# Mutating a minibinder against the Plasmodium Fam-a protein

Target, Plasmodium Fam-a protein: MNKFYIQIVFFLLSISVYVNNKILATEADPGEDTTSKLTLESTPESTPESTPESTPESTPKYLTSEEIYEKNKHLLCTNPEETINAENVMKEAVTHLKSHAADMHTYKLCKTCIDYHMDFHKRKHEDHISGEKIEYMVRDSNKYNEVINELWDPDHPNFLNTGSVKIVRVYNPNLVMIQQRYKKKFGRRQKYFYALAAKVEVSEDTTIIVMTSANINDHNPSNKTYKNEIVKSANSFKTEVDSEDDIKQGKLKKAFVNLAGYIIQKYRAVSVTYIESVSDIQILIT

Starting minibinder: GLSEDEKKLIKKLAEHLELQTYRYIRRQIRNPGDREKFMEDADRAFERFLKDLKNADDDDGMKNLEDSFKDLGDFFKKLDPDLKDIVDAIMN

Folding the sequences together gives this model.
């Protein structure tokens, strides 16, 4: 009895030390942490709202996709061809998100936060296509649906979305068009983008939330046409939105999402993999 | 059987190791199919171990825990062959 108890404790401690030393030995490439967007400063100080380590299971604070759909039903797209085309674009986007999430060759570890079980990766050696990957765990597996709802709900910012999100068109409860505005930085025009966003249940234990920008006329006079370098079919998705006056007057700087999203997997914990590839076309500087 | 205090300590240590194990798999296993298989195997091994820990109140419960503990050891030996000597030394 006492001998077996001691044996179990010693095993758990010894394997934990070994595993932790292996994790630390592969922690980061020292030359890889020069880019600011996925730095420790922007992430660890704000605990992911879905990952408080000691928080008891909270009451549901996030709307379900059906509740969000009912709230935004007046924005339902009545063009069946546009809806079908949006579905096809997002089917391609899901395929790319899975591929980027699984990729260990072009995504290189650049930072880790052991206290929050977070790993940060950058994609450095791709020509025009930068990308960032964050992997983290939520300790309580009962929070699987809460994590999904938090990440889908446009009214709840999270550590990866510190600006504002607005649904501008609805295709179905799991497929929308959004406008996202980034938090304004002093001395710079506020950035924004439009994107298609979809939530896809791949299995009982896996959900994907994915976003990609398409050929959306937002009436910004200062924009050039962007091309989606990852989700090619998005370039053929053409539509128009009625933007606010500040966008129409060119007061905001347009960003463009090649691909962004989450893979949320349920184990005895909730695994979250976040991918982001956002283009910001410089004015011709060669 | 194990006392409630003993179960609480083992549970805390096991859950900590479980999270570190998921992180290890995602960092160390380069083949995507193998990563997913090891993630699923870890999930099952820890679930069985923690279930048997909860029920380790009598001789039958303790035998079940011994079996799931052995299986947890076997999982780590498959995950990282360099762990074989450490696992064998502790379990013998």
């Amino acid at each position: 009895m006492n001998k077996f108890y001691i044996q179990i404790v010693f095993f758990l401690l010894s394997i934990s030390v070994y595993v932790n030393n292996k994790i630390l030995a592969t922690e980061a490439d020292p030359g890889e942490d020069t880019t600011s967007k996925l730095t420790l400063e922007s992430t660890p100080e704000s605990t992911p709202e879905s990952t408080p380590e000691s928080t008891p299971e909270s009451t549901p604070k996030y709307l379900t996709s059906e509740e969000i759909y009912e709230k935004n039903k007046h924005l339902l797209c009545t063009n069946p061809e546009e809806t079908i085309n949006a579905e096809n674009v997002m089917k391609e986007a899901v395929t790319h998100l899975k591929s980027h999430a699984a990729d260990m060759h072009t995504y290189k570890l650049c930072k880790t936060c052991i206290d929050y079980h977070m790993d940060f990766h950058k994609r450095k050696h791709e020509d025009h296509i930068s990308g960032e990957k964050i992997e983290y765990m939520v300790r309580d597996s009962n929070k699987y649906n809460e994590v999904i709802n938090e990440l889908w709900d446009p009214d709840h910012p999270n550590f990866l979305n510190t600006g504002s999100v607005k649904i501008v068109r609805v295709y179905n409860p799991n497929l929308v068009m959004i406008q996202q505005r980034y938090k304004k930085k002093f001395g710079r025009r506020q950035k924004y983008f439009y994107a298609l966003a979809a939530k896809v249940e791949v299995s009982e234990d896996t959900t994907i939330i994915v976003m990609t920008s398409a050929n959306i006329n937002d009436h910004n006079p200062s924009n050039k046409t962007y091309k989606n370098e990852i989700v090619k079919s998005a370039n053929s998705f053409k539509t128009e939105v009625d933007s606010e006056d500040d966008i129409k007057q060119g007061k905001l700087k347009k960003a463009f999402v090649n691909l962004a999203g989450y893979i949320i997997q349920k184990y005895r914990a909730v695994s979250v993999t976040y991918i982001e590839s956002v283009s910001d076309i410089q004015i011709l500087i060669t | 059987g194990l006392s409630e205090d003993e179960k609480k300590l083992i549970k805390k240590l096991a859950e900590h190791l479980e999270l570190q194990t998921y992180r290890y798999i995602r960092r160390q296993i380069r083949n995507p199919g193998d990563r997913e298989k090891f993630m699923e195997d870890a999930d099952r091994a820890f679930e069985r171990f923690l279930k048997d820990l909860k029920n380790a109140d009598d001789d039958d419960g303790m035998k079940n825990l011994e079996d799931s503990f052995k299986d947890l050891g076997d999982f780590f030996k498959k995950l990282d062959p360099d762990l074989k000597d450490i696992v064998d030394a502790i379990m013998n």

All structures and effects described here were computed, and none was measured in an experiment.

## Candidate 1: R26Y

With R26Y introduced, the predicted verdict for binding was improvement. In binder helix 1, Arg26 had formed a salt bridge with target Glu135 and hydrogen bonds to Ser271 and Thr273. Tyrosine instead rested against target Tyr267, while binder Arg23 gained contact with target Met137. The added packing plausibly outweighed the lost polar bonds, and this candidate became the incumbent.

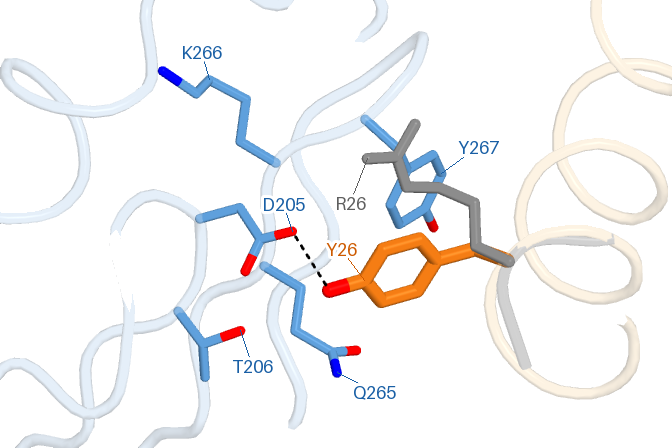
R26Y near target Gln265 and Tyr267, with the old binder overlaid on the new pose, the old side chain gray, the new one orange and target residues blue. Dashes in these pictures mark polar contacts in a single prediction; a bond that most other predictions lack is treated as absent in the text.

## Candidate 2: M39F

The predicted affinity with M39F showed no real departure from the incumbent. Met39, in binder helix 2, had lain against target Tyr267 and Arg268, whereas the more rigid phenylalanine kept only Arg268. Binder His16 and Gln20 gained hydrogen bonds to target Asp119, perhaps offsetting packing lost here and elsewhere. The mutation was not kept.

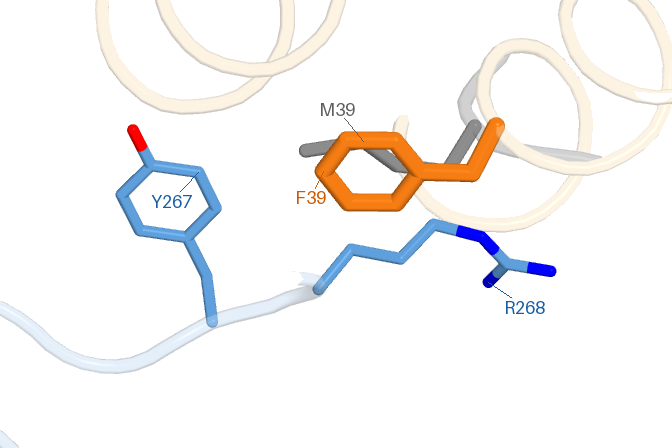
M39F beside target Tyr267 and Arg268.

## Candidate 3: E40D, E66K and M91L

Together, E40D, E66K and M91L made modelled binding no different. Asp40 in binder helix 2 formed a salt bridge with target Arg268, which glutamate had only grazed. Binder position 66 stayed against target Phe4 despite its reversed charge, and binder Leu91 lost methionine's contact with target Phe11. These changes may have been minor or may have cancelled out. The incumbent stayed.

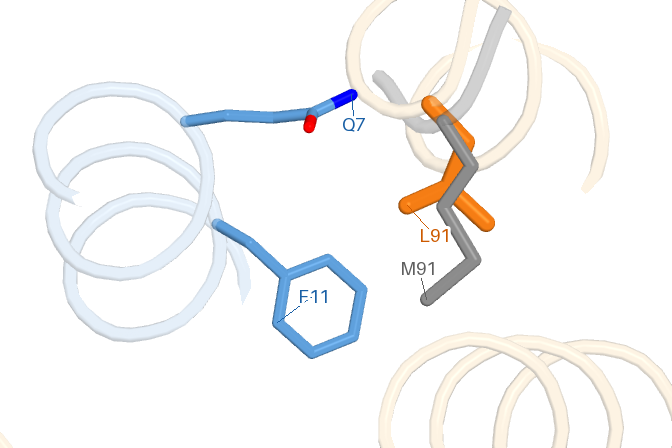
M91L beside target Gln7 and Phe11.

## Candidate 4: H16N, Y22F and E40K

With H16N, Y22F and E40K, predicted binding went down. His16 in binder helix 1 had touched target Ile114 and hydrogen-bonded to His117, but the smaller asparagine found no stable partner. Binder Phe22 kept target Tyr267 and exchanged Arg268 for Met137 and Ala269, while binder Lys40 hardly reached the target.

The binder also shifted, losing salt bridges to target Asp115 and Arg139 and gaining one to Arg268. Removing the histidine ring was a plausible cause, though no mutation was isolated. All were discarded.

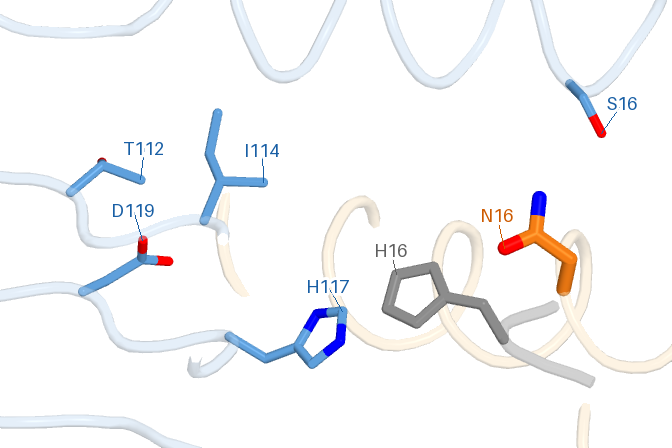
H16N near target Ile114, His117 and Asp119.

## Candidate 5: F69D

Once F69D was introduced, the modelled interaction persisted at about the same strength. Phe69 in binder helix 3 had nestled among target Phe4, Gln7, Ile8 and Phe11, which aspartate only brushed. Putting a charge beside such a hydrophobic patch would usually be costly, and a new hydrogen bond from binder Gln20 to target Asp119 did not clearly explain the tolerance. The incumbent retained Phe69.

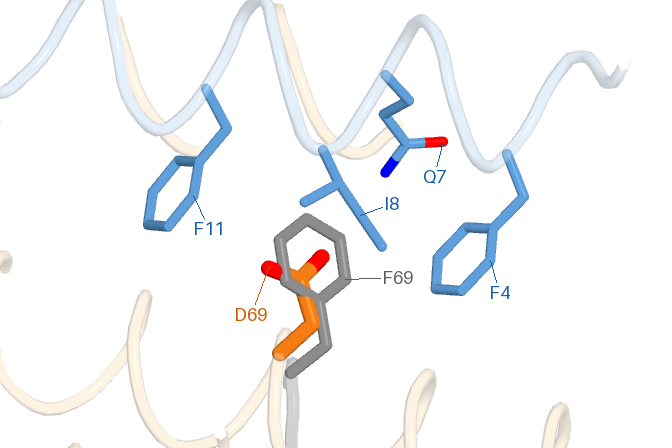
F69D among target Phe4, Gln7, Ile8 and Phe11.

## Candidate 6: R30K

For R30K, the computed verdict on binding was no change. At this binder loop position, arginine had only skimmed target Glu27, and lysine similarly skimmed Thr26 and Glu27. A swap that preserved charge at the edge of the interface probably had little to disturb. The incumbent stood.

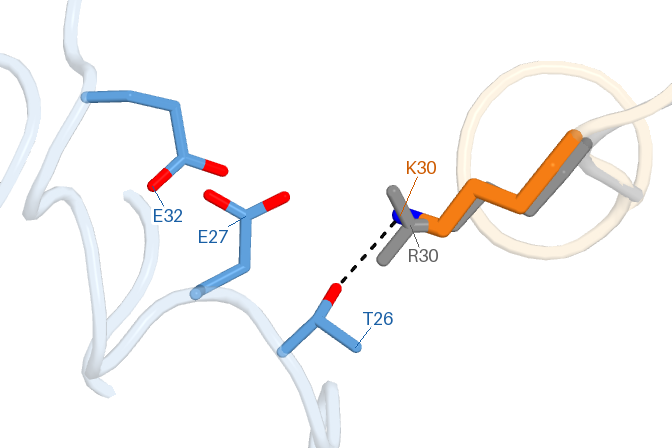
R30K near target Thr26, Glu27 and Glu32.

## Candidate 7: L13P, L19K and F69Y

Predicted affinity with L13P, L19K and F69Y declined from that of the incumbent. In binder helix 1, Leu13 had contacted target Val9, Leu12 and Leu13, but proline reached only Leu12. Binder Lys19 retained target His117 while losing leucine's contacts with Met137 and Arg139. Binder Tyr69 preserved the ring's packing and added a hydrogen bond to target Gln7.

The pose moved as well. Proline disrupts helices and lysine replaces hydrophobic packing poorly, so those mutations were the likelier causes, although neither was tested alone. The candidate was dropped.

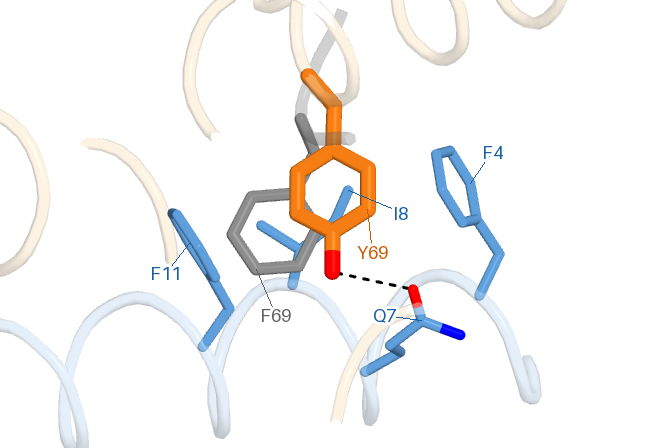
F69Y among target Phe4, Gln7, Ile8 and Phe11.

## Candidate 8: M91L

M91L alone made predicted binding no different. In binder helix 4, the branched leucine lost contact with target Phe11 but kept the backbone hydrogen bond to Gln7. Other binder residues also covered Phe11, which may have made methionine dispensable. The incumbent was unchanged.

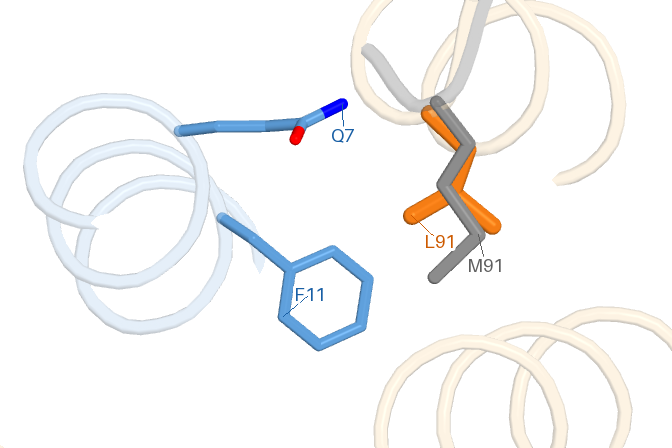
M91L with target Gln7 and Phe11.

## Candidate 9: E15A, L17A and R27F

With E15A, L17A and R27F, all in binder helix 1, computed binding fell. Ala15 lost a backbone hydrogen bond with target Arg139, and Ala17 was too short to reproduce leucine's packing against target Leu12, Ile15 and Ser16. Binder Arg27 had formed a salt bridge with target Glu135 and a hydrogen bond to Gln265, whereas phenylalanine leaned on target Ile23. Any of these losses could have contributed, and the set was rejected.

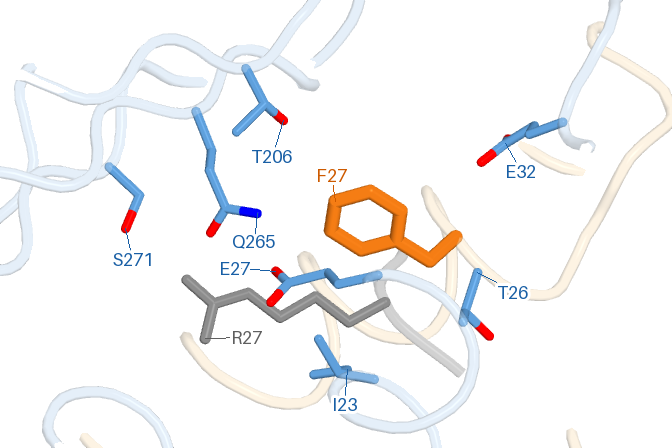
R27F near target Ile23, Gln265 and Ser271.

## Candidate 10: F49A

After F49A was introduced, the predicted strength of the interaction held steady. Removing the ring from binder helix 2 ended its contact with target Ile8. Binder Phe69 picked up target Leu12 while leaving Phe4 and Gln7, suggesting that this hydrophobic patch could repack. The mutation was not carried forward.

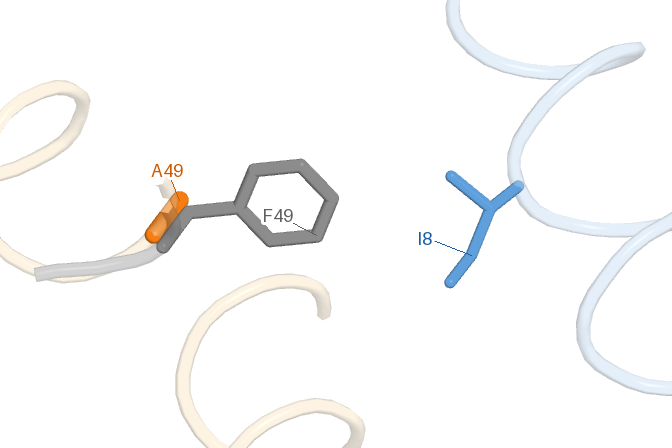
F49A beside target Ile8.

## Candidate 11: K12R, E15D and R30K

With K12R, E15D and R30K introduced, the predicted verdict for binding was a large improvement. In binder helix 1, Arg12 kept the salt bridge to target Asp115, and Asp15 kept the backbone hydrogen bond with target Arg139. Binder Lys30 remained peripheral, while binder Arg27 gained a hydrogen bond to target Ser271.

Such similar contacts did not explain the size of the gain. R30K had been neutral alone, which pointed tentatively to the other two mutations, perhaps through arginine's broader charged group or aspartate's shorter reach. All three entered the new incumbent.

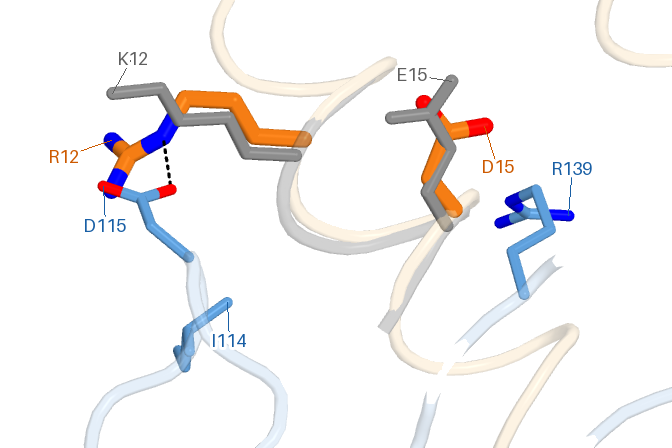
K12R and E15D near target Ile114, Asp115 and Arg139.

## Candidate 12: L9E, R12K and E66K

Modelled affinity with L9E, R12K and E66K stayed about level with the incumbent. Binder position 9, in helix 1, scarcely met the target before or after, and binder Lys66 maintained contact with target Phe4. Binder Lys12 traded the salt bridge with target Asp115 for packing against Ile114. This suggested that Arg12 was not solely responsible for the preceding gain, though the accompanying mutations clouded the comparison. None was adopted.

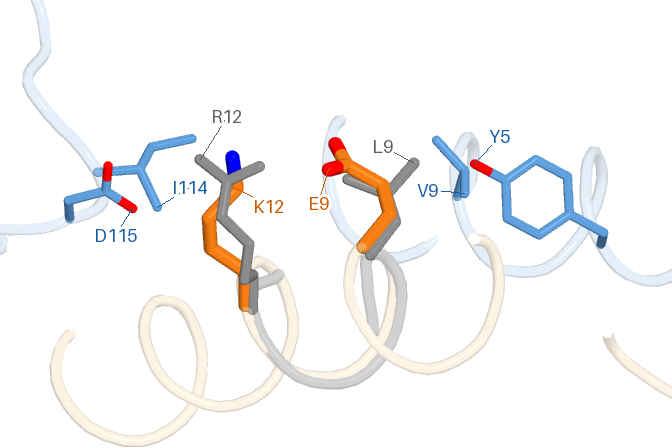
R12K and L9E with target Tyr5, Val9, Ile114 and Asp115.

## Candidate 13: E40D

E40D made expected binding no different. As in candidate 3, aspartate in binder helix 2 turned a glancing contact with target Arg268 into a salt bridge. Binder Asp43 already paired with that arginine, so another acid may have added little. The incumbent kept Glu40.

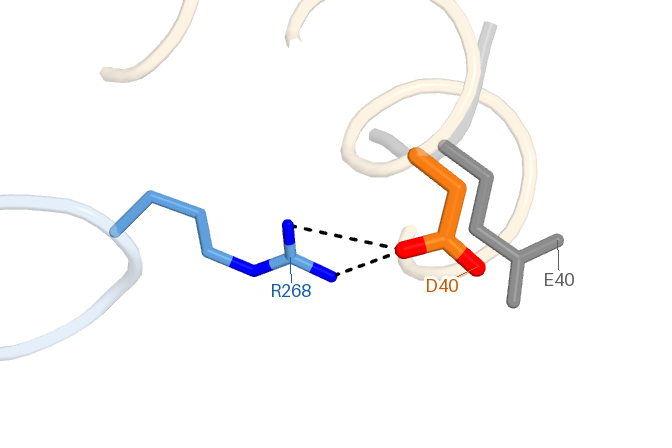
E40D beside target Arg268.

## Candidate 14: D43E

With D43E, predicted binding stayed put. The longer acid in binder helix 2 preserved the salt bridge to target Arg268 and added packing against it. Either length apparently served this charge pair, and Asp43 remained.

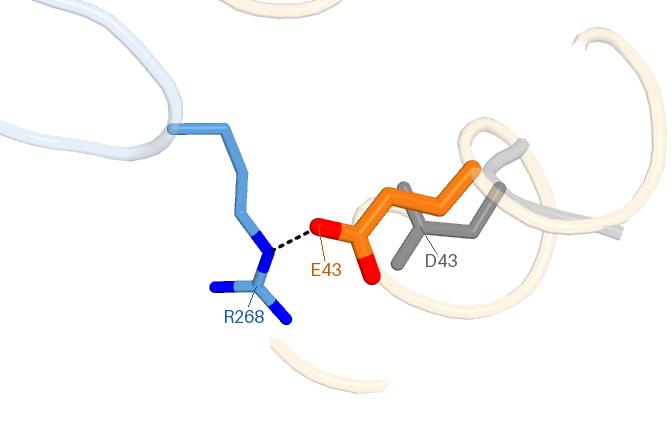
D43E beside target Arg268.

## Candidate 15: R12K, M39F and F69L

Once R12K, M39F and F69L were introduced, the modelled interaction weakened. Binder Lys12 still paired with target Asp115, and binder Phe39 still met target Tyr267 and Arg268. Binder Leu69 lost only target Gln7. Elsewhere, binder Gln20, Arg23 and Arg27 lost contacts with target Val19, Tyr267 and Gln265, respectively.

Each mutated position had tolerated change earlier, so the decline may have reflected small disturbances adding up. The incumbent was retained.

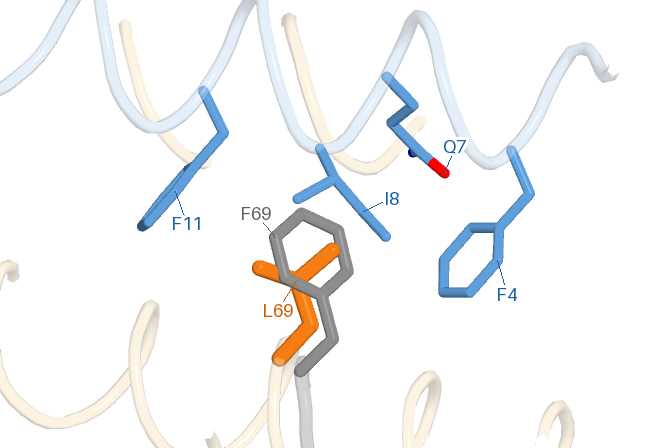
F69L among target Phe4, Gln7, Ile8 and Phe11.

## The resulting design

Candidate 11 was the best overall. It carried K12R, E15D, R26Y and R30K and was predicted to bind far better than the starting design.

Final sequence: GLSEDEKKLIKRLADHLELQTYRYIYRQIKNPGDREKFMEDADRAFERFLKDLKNADDDDGMKNLEDSFKDLGDFFKKLDPDLKDIVDAIMN

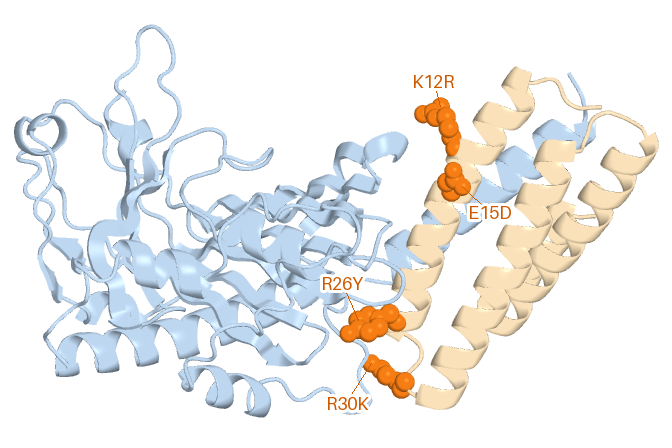
The final complex, with the target pale blue, the binder pale orange and side chains that differ from the start as orange spheres.

## What this target wants from a binder

The predictions favored a binder whose first helix combined hydrophobic and polar contacts. Leucines at binder positions 13 and 17 covered the target helix around Leu12, while binder His16 and Leu19 met the region around target His117. Arg27 on the binder supplied a positive charge for target Glu135. Support for these residues came from their contacts and from combined mutations.

The only isolated gain came from tyrosine at binder position 26, against target Tyr267. Binder Arg12 and Asp15, facing target Asp115 and Arg139, were favored as a set with Lys30. Either acid at binder position 43 suited target Arg268, and an extra salt bridge there brought no predicted benefit. Binder positions 39, 49, 69 and 91 each tolerated a single substitution despite touching the target.

The predictions argued against combinations that put proline into helix 1, trimmed its packing side chains or removed its polar contacts. They also warned against assuming that positions tolerant of separate changes could be changed together.